# Reshaping a helical minibinder against ErpA

The target was ErpA, an iron-sulfur cluster insertion protein from Wigglesworthia glossinidia brevipalpis. Its binding site combined the N-terminal segment with a nearby stretch of strands and loops.

Target sequence: MENNKLFNLKLTDLAKNKIKNLLKEEKNKNKKFRIYISGGGCNGFQYNFILDEKINKEDHLILFLDVEIVIDSISLQYLIGGVVDYKEELLESCFFVINPNAKTTCSCGTSFSI

Starting binder sequence: GPAEIIALIQQLQQIFDQINQIYIDLLLNGGLSDDEKEDLKDFYRAIQDFFNEIIEILQEELEEELEAEEHHQ

The predicted pose of the binder on its target:
Amino acid sequence: MENNKLFNLKLTDLAKNKIKNLLKEEKNKNKKFRIYISGGGCNGFQYNFILDEKINKEDHLILFLDVEIVIDSISLQYLIGGVVDYKEELLESCFFVINPNAKTTCSCGTSFSI
Amino acid sequence: GPAEIIALIQQLQQIFDQINQIYIDLLLNGGLSDDEKEDLKDFYRAIQDFFNEIIEILQEELEEELEAEEHHQ
């Protein structure tokens, strides 16, 4: 479990290793792992996980040893105190967030409400 | 006491937020070469690691002071 205390955000070893492998396989070495919040999840909000080469003015670059995560300042407010994790199953694999500030989450952990 | 430690942690977080914004601005507008961007990233990483080390020490001190207050209450 990697812990960035400056941003109060944690990254499990499973998630860290998966991010490293995704970036290693990526042809475009300028791409970074981005987490952002959007509306429209089953509980009103949804976490999204993409590879993105663009850096925007309001981004934060958060380090977990040899892994870098990009999160915009609005999305970061909904991630503070949380844990970014990864599960790999035969039928599906996904990143998800364990968020202690969420009142409800769906079973996969990708949507939440406050 | 605990209130002063909490304030110090918050001040360090605010200072680092400014450091992050300077880093992003240099990446976007600094006209840096690929080698210069890599050097800047190494420097940014070192600063973030240093701030994390300081905050860890402060959080440990905070826990000790809160524990001491609980035993005196």
């Amino acid at each position: 479990m990697e812990n960035n205390k400056l941003f109060n955000l944690k990254l499990t070893d499973l998630a860290k290793n998966k991010i490293k492998n995704l970036l290693k396989e990526e042809k475009n070495k300028n791409k970074k792992f981005r987490i952002y919040i959007s509306g429209g999840g089953c509980n009103g909000f949804q976490y999204n996980f993409i590879l993105d080469e663009k850096i925007n003015k309001e981004d934060h670059l958060i380090l977990f040893l040899d892994v870098e995560i990009v999160i915009d300042s609005i999305s970061l407010q909904y991630l503070i105190g949380g844990v970014v994790d990864y599960k790999e199953e035969l039928l599906e694999s996904c990143f998800f967030v364990i968020n202690p500030n969420a009142k409800t989450t769906c079973s996969c952990g990708t949507s939440f409400s406050i | 006491g605990p209130a002063e430690i909490i304030a110090l942690i918050q001040q360090l977080q605010q200072i680092f937020d400014q450091i992050n914004q300077i880093y992003i601005d240099l990446l976007l507008n600094g006209g840096l070469s690929d080698d210069e961007k890599e050097d800047l990233k190494d420097f940014y990483r070192a600063i973030q690691d240093f701030f994390n080390e300081i905050i860890e020490i402060l959080q440990e001190e905070l826990e000790e002071e809160l524990e001491a207050e609980e035993h005196h209450q």

The 73-residue binder laid two helices across the target's Leu6, Phe7, Leu61 and Leu63, among exposed backbone groups and the polar Lys5, Lys57 and His60. Every structure and effect on binding came from a model's assessment of predicted interfaces, not from measurement. Each design was built on the best so far, called the parent sequence, and all replacements were in the binder.

## Asp17Thr + Gln21Asn

On the first helix, Asp17 hydrogen-bonded to target His60, while Gln21 grazed that region. Together, the replacements were predicted to be detrimental to binding and were dropped. Neither new residue held a steady contact, so losing the Asp17 bond may have mattered, although binder Asn20 picked up its own bond to the histidine.

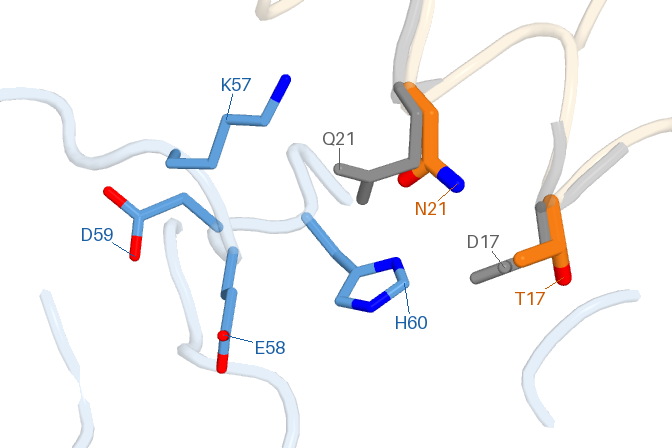
Gln21Asn + Asp17Thr near target Lys57 to His60, with old side chains gray, new ones orange and target residues blue. In every panel, a dashed line is a polar contact in that particular model; the text goes by what most predictions agree on, which may be fewer bonds.

## Ile24Val + Asn29Asp

Ile24 lay against target Ile55, Lys57, Asp59 and Leu61; Asn29 had no steady partner. The predicted interface was slightly better than the parent's, and both replacements were kept. The smaller valine retained target Lys57 and Leu61, Asp29 stayed free, and binder Gln21 bonded to that lysine's backbone. These contacts did not clearly explain the gain.

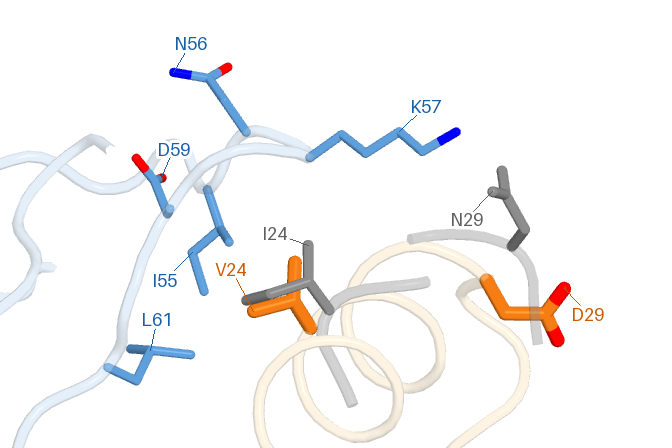
Ile24Val + Asn29Asp with target Ile55, Lys57, Asp59 and Leu61.

## Asp17His + Glu64Ala

Asp17 still bonded to target His60, and Glu64 made no lasting contact. With these replacements, the binder was expected to bind about equally well, so the parent stayed. His17 reached the target's Leu6 backbone and Phe7, but binder Gln13 and Asn20 lost backbone bonds, perhaps an even trade.

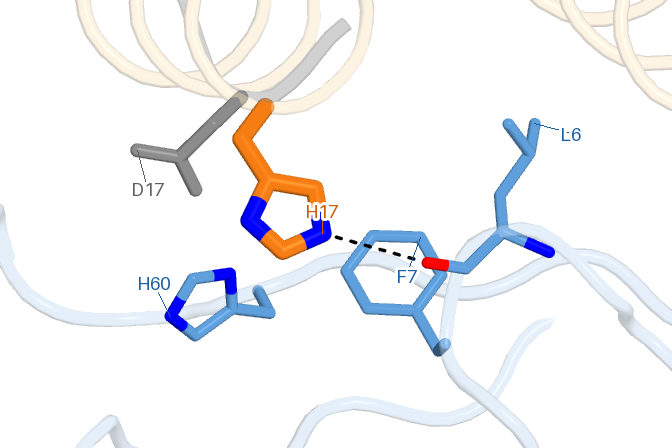
Asp17His with target Leu6, Phe7 and His60.

## Leu28Ile + Arg45Met

Leu28 touched target Lys57, while Arg45, on the second helix, met target Leu63 and bonded to the Leu65 backbone. This pair was predicted to harm binding and was discarded. Ile28 added target Asn56; Met45 kept the packing without the bond. Losing a polar group at position 45 was a plausible cause, though not an isolated one.

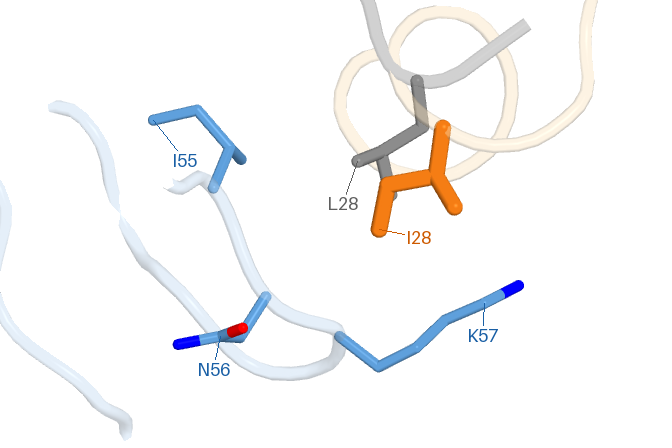
Leu28Ile beside target Ile55, Asn56 and Lys57.

## Arg45Gln + Asn52Gln

Arg45 spanned target Leu63 and Leu65, and Asn52 bonded to the backbone of target Lys5 and Leu6. The modelled interface came out slightly better, making this the parent sequence. Gln45 still touched target Leu63, while Gln52 kept the Lys5 bond and Leu6 packing. Several hydrogen bonds disappeared, leaving the improvement without an obvious explanation.

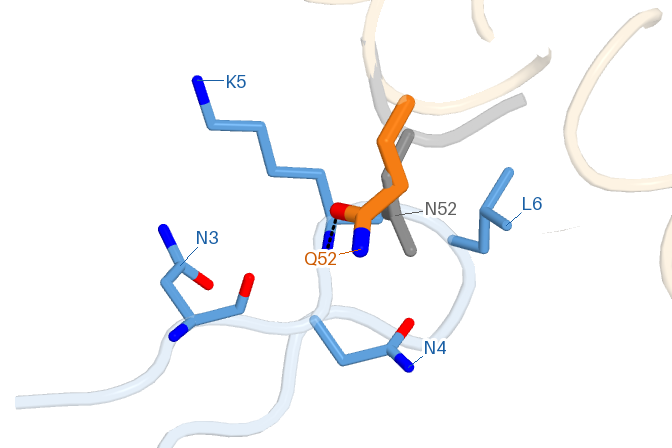
Asn52Gln along target Asn3 to Leu6.

## Gln13Ile + Gln21Ala

Gln13 bonded to the target's Lys5 backbone and rested on Leu6; Gln21 now lacked a steady partner. The resulting binder was expected to bind slightly worse and was set aside. Ile13 preserved the packing, but its hydrocarbon side chain could not hydrogen-bond, which may account for the small cost.

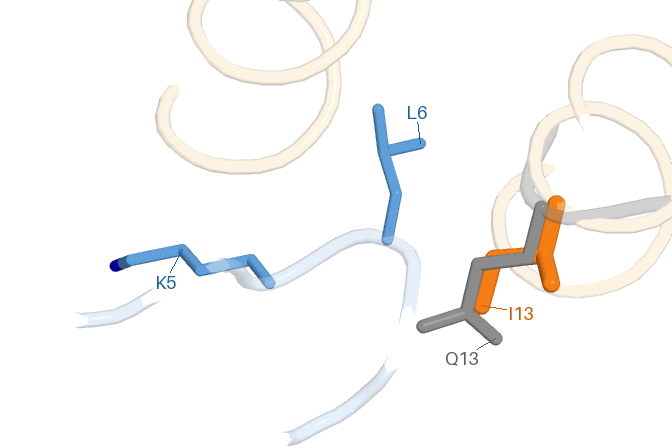
Gln13Ile beside target Lys5 and Leu6.

## Gln13Thr + Glu56Asp

Gln13 and Glu56 both engaged target Lys5, through a backbone bond and packing respectively. Shortening both was predicted to be slightly detrimental, and the parent stayed. Asp56 formed a salt bridge with the lysine, but Thr13 only brushed target Leu6. Threonine was probably too short to reach the backbone.

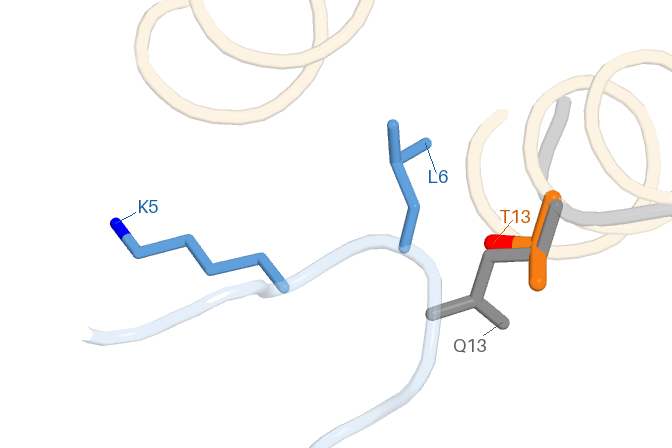
Gln13Thr beside target Lys5 and Leu6.

## Asp17His + Asn20Ser + Gln59Glu

Asp17 bonded to target His60, and Gln59 to target Lys5. Asn20 touched the target's Phe7 and His60 and bonded to its Leu61 backbone. The computed interface was better than the parent's, and all three replacements were carried forward.

His17 moved to the target's Leu6 backbone and Phe7, Ser20 and Gln21 bonded to target His60, and Glu59 formed a salt bridge with target Lys5. Since the earlier His17 design had been neutral, the compact serine, the new charge pair or the combination probably supplied the gain.

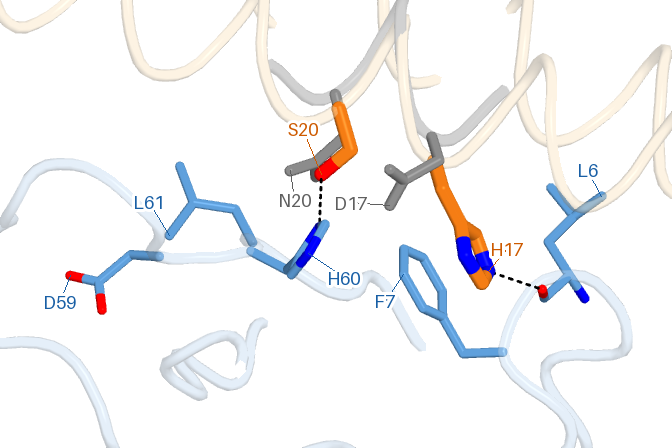
Asn20Ser + Asp17His with target Leu6, Phe7, His60 and Leu61.

## Tyr44Leu + Gln52Trp

Tyr44 and Gln52 bonded to the target backbone at Leu61 and Lys5, respectively. With both replaced, the binder was predicted to bind far worse, and neither change was kept. Leu44 touched target Leu63 and Trp52 spread over target Asn3 to Leu6, but both backbone bonds vanished. Hydrophobic contact apparently could not substitute for them.

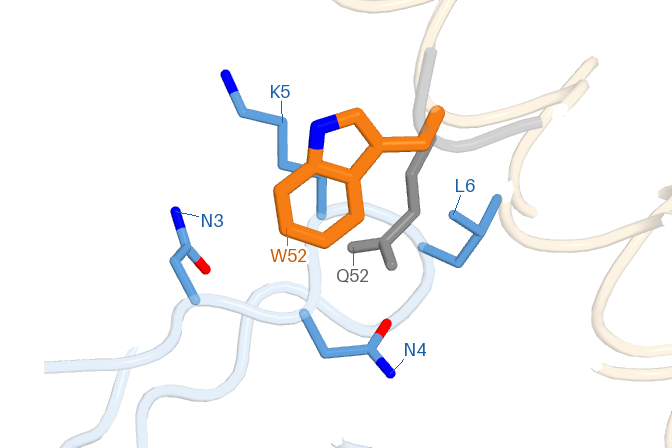
Gln52Trp along target Asn3 to Leu6.

## Gln45Met + Gln52Asn

Gln45 rested on target Leu63, and Gln52 engaged target Lys5 and Leu6. These replacements were predicted to weaken binding and were dropped. Both new residues kept the same partners, although binder Glu56 came away from target Lys5. The contacts explained little, but both designs carrying Met45 had fared worse.

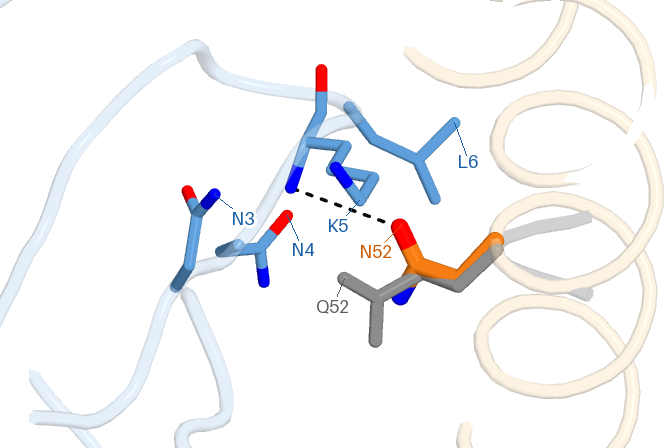
Gln52Asn along target Asn3 to Leu6.

## Gln21Arg + Asp29Asn + Gln52Asn

Gln21 contacted target Glu58, Asp59 and His60, Asp29 was unpartnered, and Gln52 held the target's Lys5 backbone. The predicted interface was worse, so the parent remained. Arg21 gained a salt bridge to target Glu58 and a bond to Ser73, while Asn52 kept the glutamine's contacts. The recurrence of Asn52 suggested that the longer glutamine fitted better, though its effect was never separated.

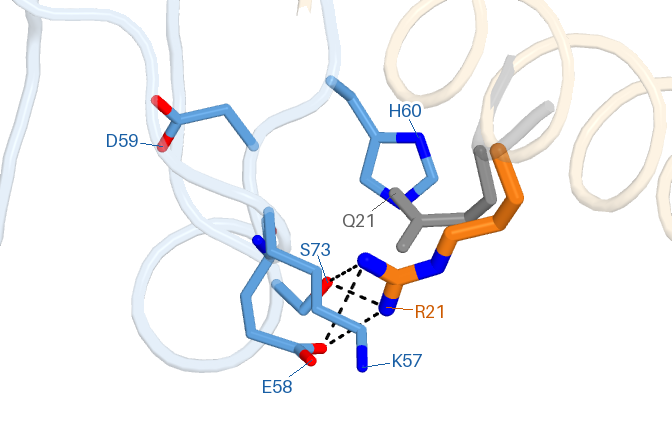
Gln21Arg with target Glu58, His60 and Ser73.

## Ser20Asn + Gln21Glu + Leu28Lys

Ser20 and Gln21 both bonded to target His60, and Leu28 covered the target's Ile55 to Lys57 loop. This binder was expected to bind worse and was discarded. Asn20 recovered its earlier contacts and Lys28 kept the loop, but Glu21 disengaged, possibly repelled by the target's acidic Glu58 and Asp59.

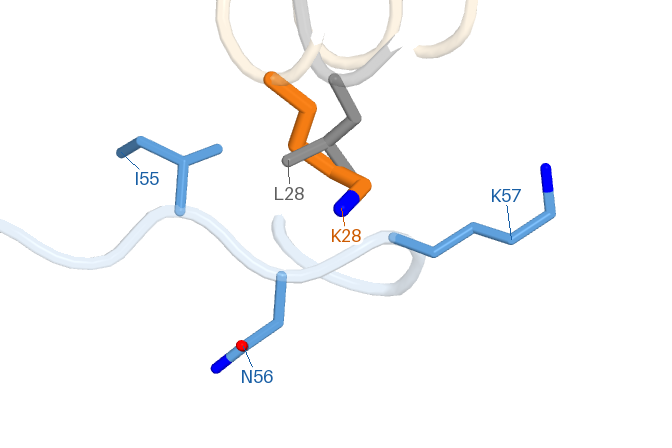
Leu28Lys beside target Ile55, Asn56 and Lys57.

## Gln13Arg + Gln52Glu

Both glutamines bonded to the target's Lys5 backbone and leaned on Leu6. Replacing them was predicted to be roughly neutral, and the parent stayed. Arg13 and Glu52 reproduced those contacts, suggesting that reach and hydrogen bonding mattered more than charge, unless opposing effects cancelled.

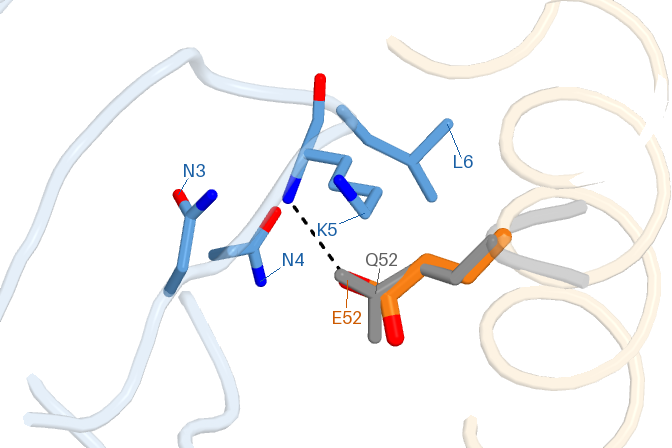
Gln52Glu along target Asn3 to Leu6.

## Gln21Ala + Leu28Ile

Gln21 engaged target Glu58 to His60, and Leu28 the preceding loop. The modelled interface was about equal to that of the parent, which was retained. Ala21 lost its contacts, Ile28 kept the loop, and binder Asp29 gained a salt bridge to target Lys57. Gln21 may have contributed little, or the bridge may have compensated.

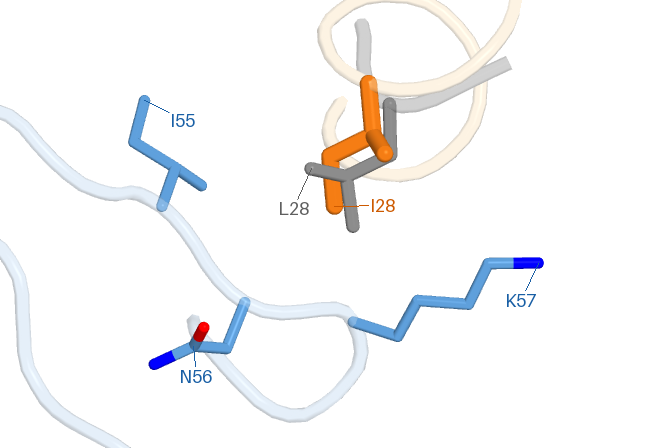
Leu28Ile with target Ile55, Asn56 and Lys57.

## Phe16Tyr + Ser20Met

Phe16 sat against target Leu6 and Phe7, while Ser20 bonded to target His60. The altered binder was expected to bind far worse and was dropped. Tyr16 kept its partners, but Met20 made only glancing contact, and the bonds from positions 20 and 21 to target His60 disappeared. Methionine probably disrupted this polar cluster, although a tyrosine hydroxyl in a hydrophobic patch could also have hurt.

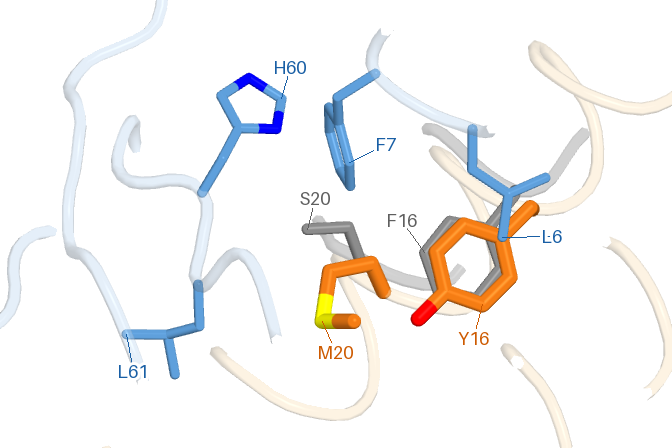
Phe16Tyr + Ser20Met with target Leu6, Phe7, His60 and Leu61.

## Gln21Asn + Phe51Trp

Gln21 bonded to target Asp59 and His60, and Phe51 lay against target Leu6. The pair was predicted to be severely detrimental and was not kept. The binder could no longer be placed reliably, so no contacts could be read. Because a design with Ala21 had been tolerated, crowding by the larger tryptophan seemed the likelier cause.

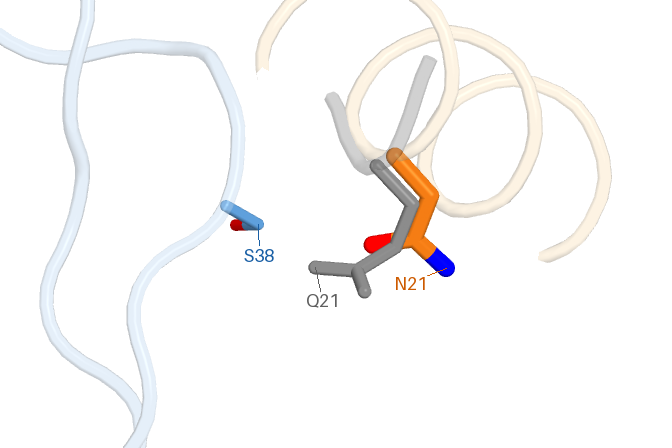
Gln21Asn with target Ser38, the old binder superimposed on the new pose.

## Gln13Met + Ser20Pro

Gln13 bonded to the target's Lys5 backbone, and Ser20 to its His60. The predicted interface was far worse, leaving the parent in place. The binding geometry was too uncertain to interpret. Proline lacks a backbone amide hydrogen and may have distorted the first helix, while neither new side chain was suited to the original bonds.

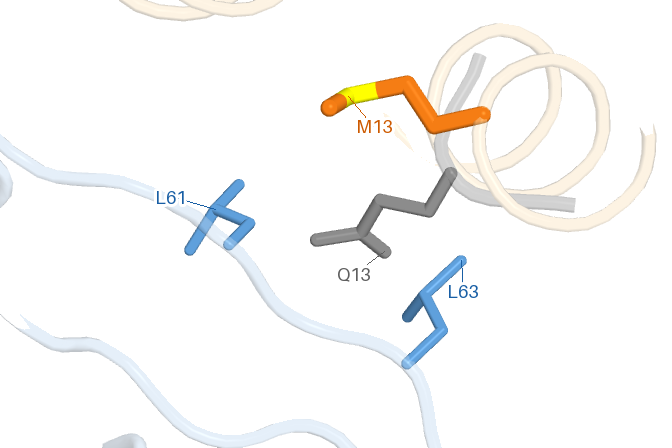
Gln13Met with target Leu61 and Leu63, the old binder superimposed on the new pose.

## The resulting binder and the target's preferences

The best design carried Asp17His + Asn20Ser + Ile24Val + Asn29Asp + Arg45Gln + Asn52Gln + Gln59Glu. It was predicted to bind far better than the starting binder, with a confidently modelled interface.

Final binder sequence: GPAEIIALIQQLQQIFHQISQIYVDLLLDGGLSDDEKEDLKDFYQAIQDFFQEIIEILEEELEEELEAEEHHQ

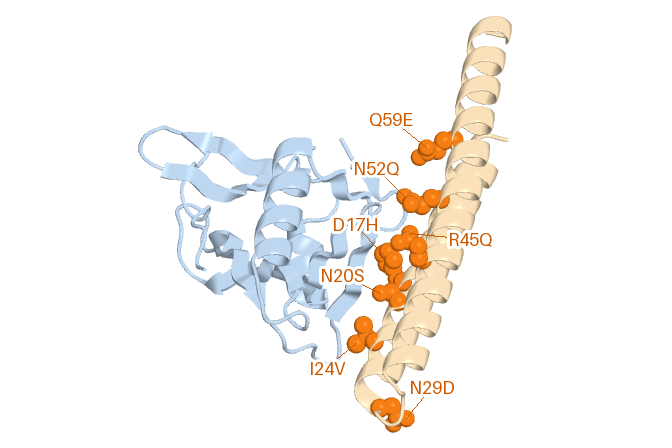
The final complex, with the target pale blue, the binder pale orange and side chains differing from the start as orange spheres.

The predictions favored hydrophobic packing bordered by hydrogen bonds to exposed backbone. Binder Phe16 and Phe51 covered target Leu6, binder Tyr23 and Val24 covered target Leu61, and binder Leu28 met the neighboring loop. The backbone bonds came from binder Gln13, His17, Gln21, Tyr44, Gln48 and Gln52.

On the binder, they favored long polar side chains at 13 and 52, histidine at 17 alongside a small polar residue at 20, glutamine at 45, and an acid at 59 facing target Lys5. They most strongly disfavored designs with methionine or proline at 20, larger aromatics at 16 or 51, or hydrophobic replacements that removed the backbone bonds at 44 and 52. Because replacements always came in groups, each positional preference remained an inference.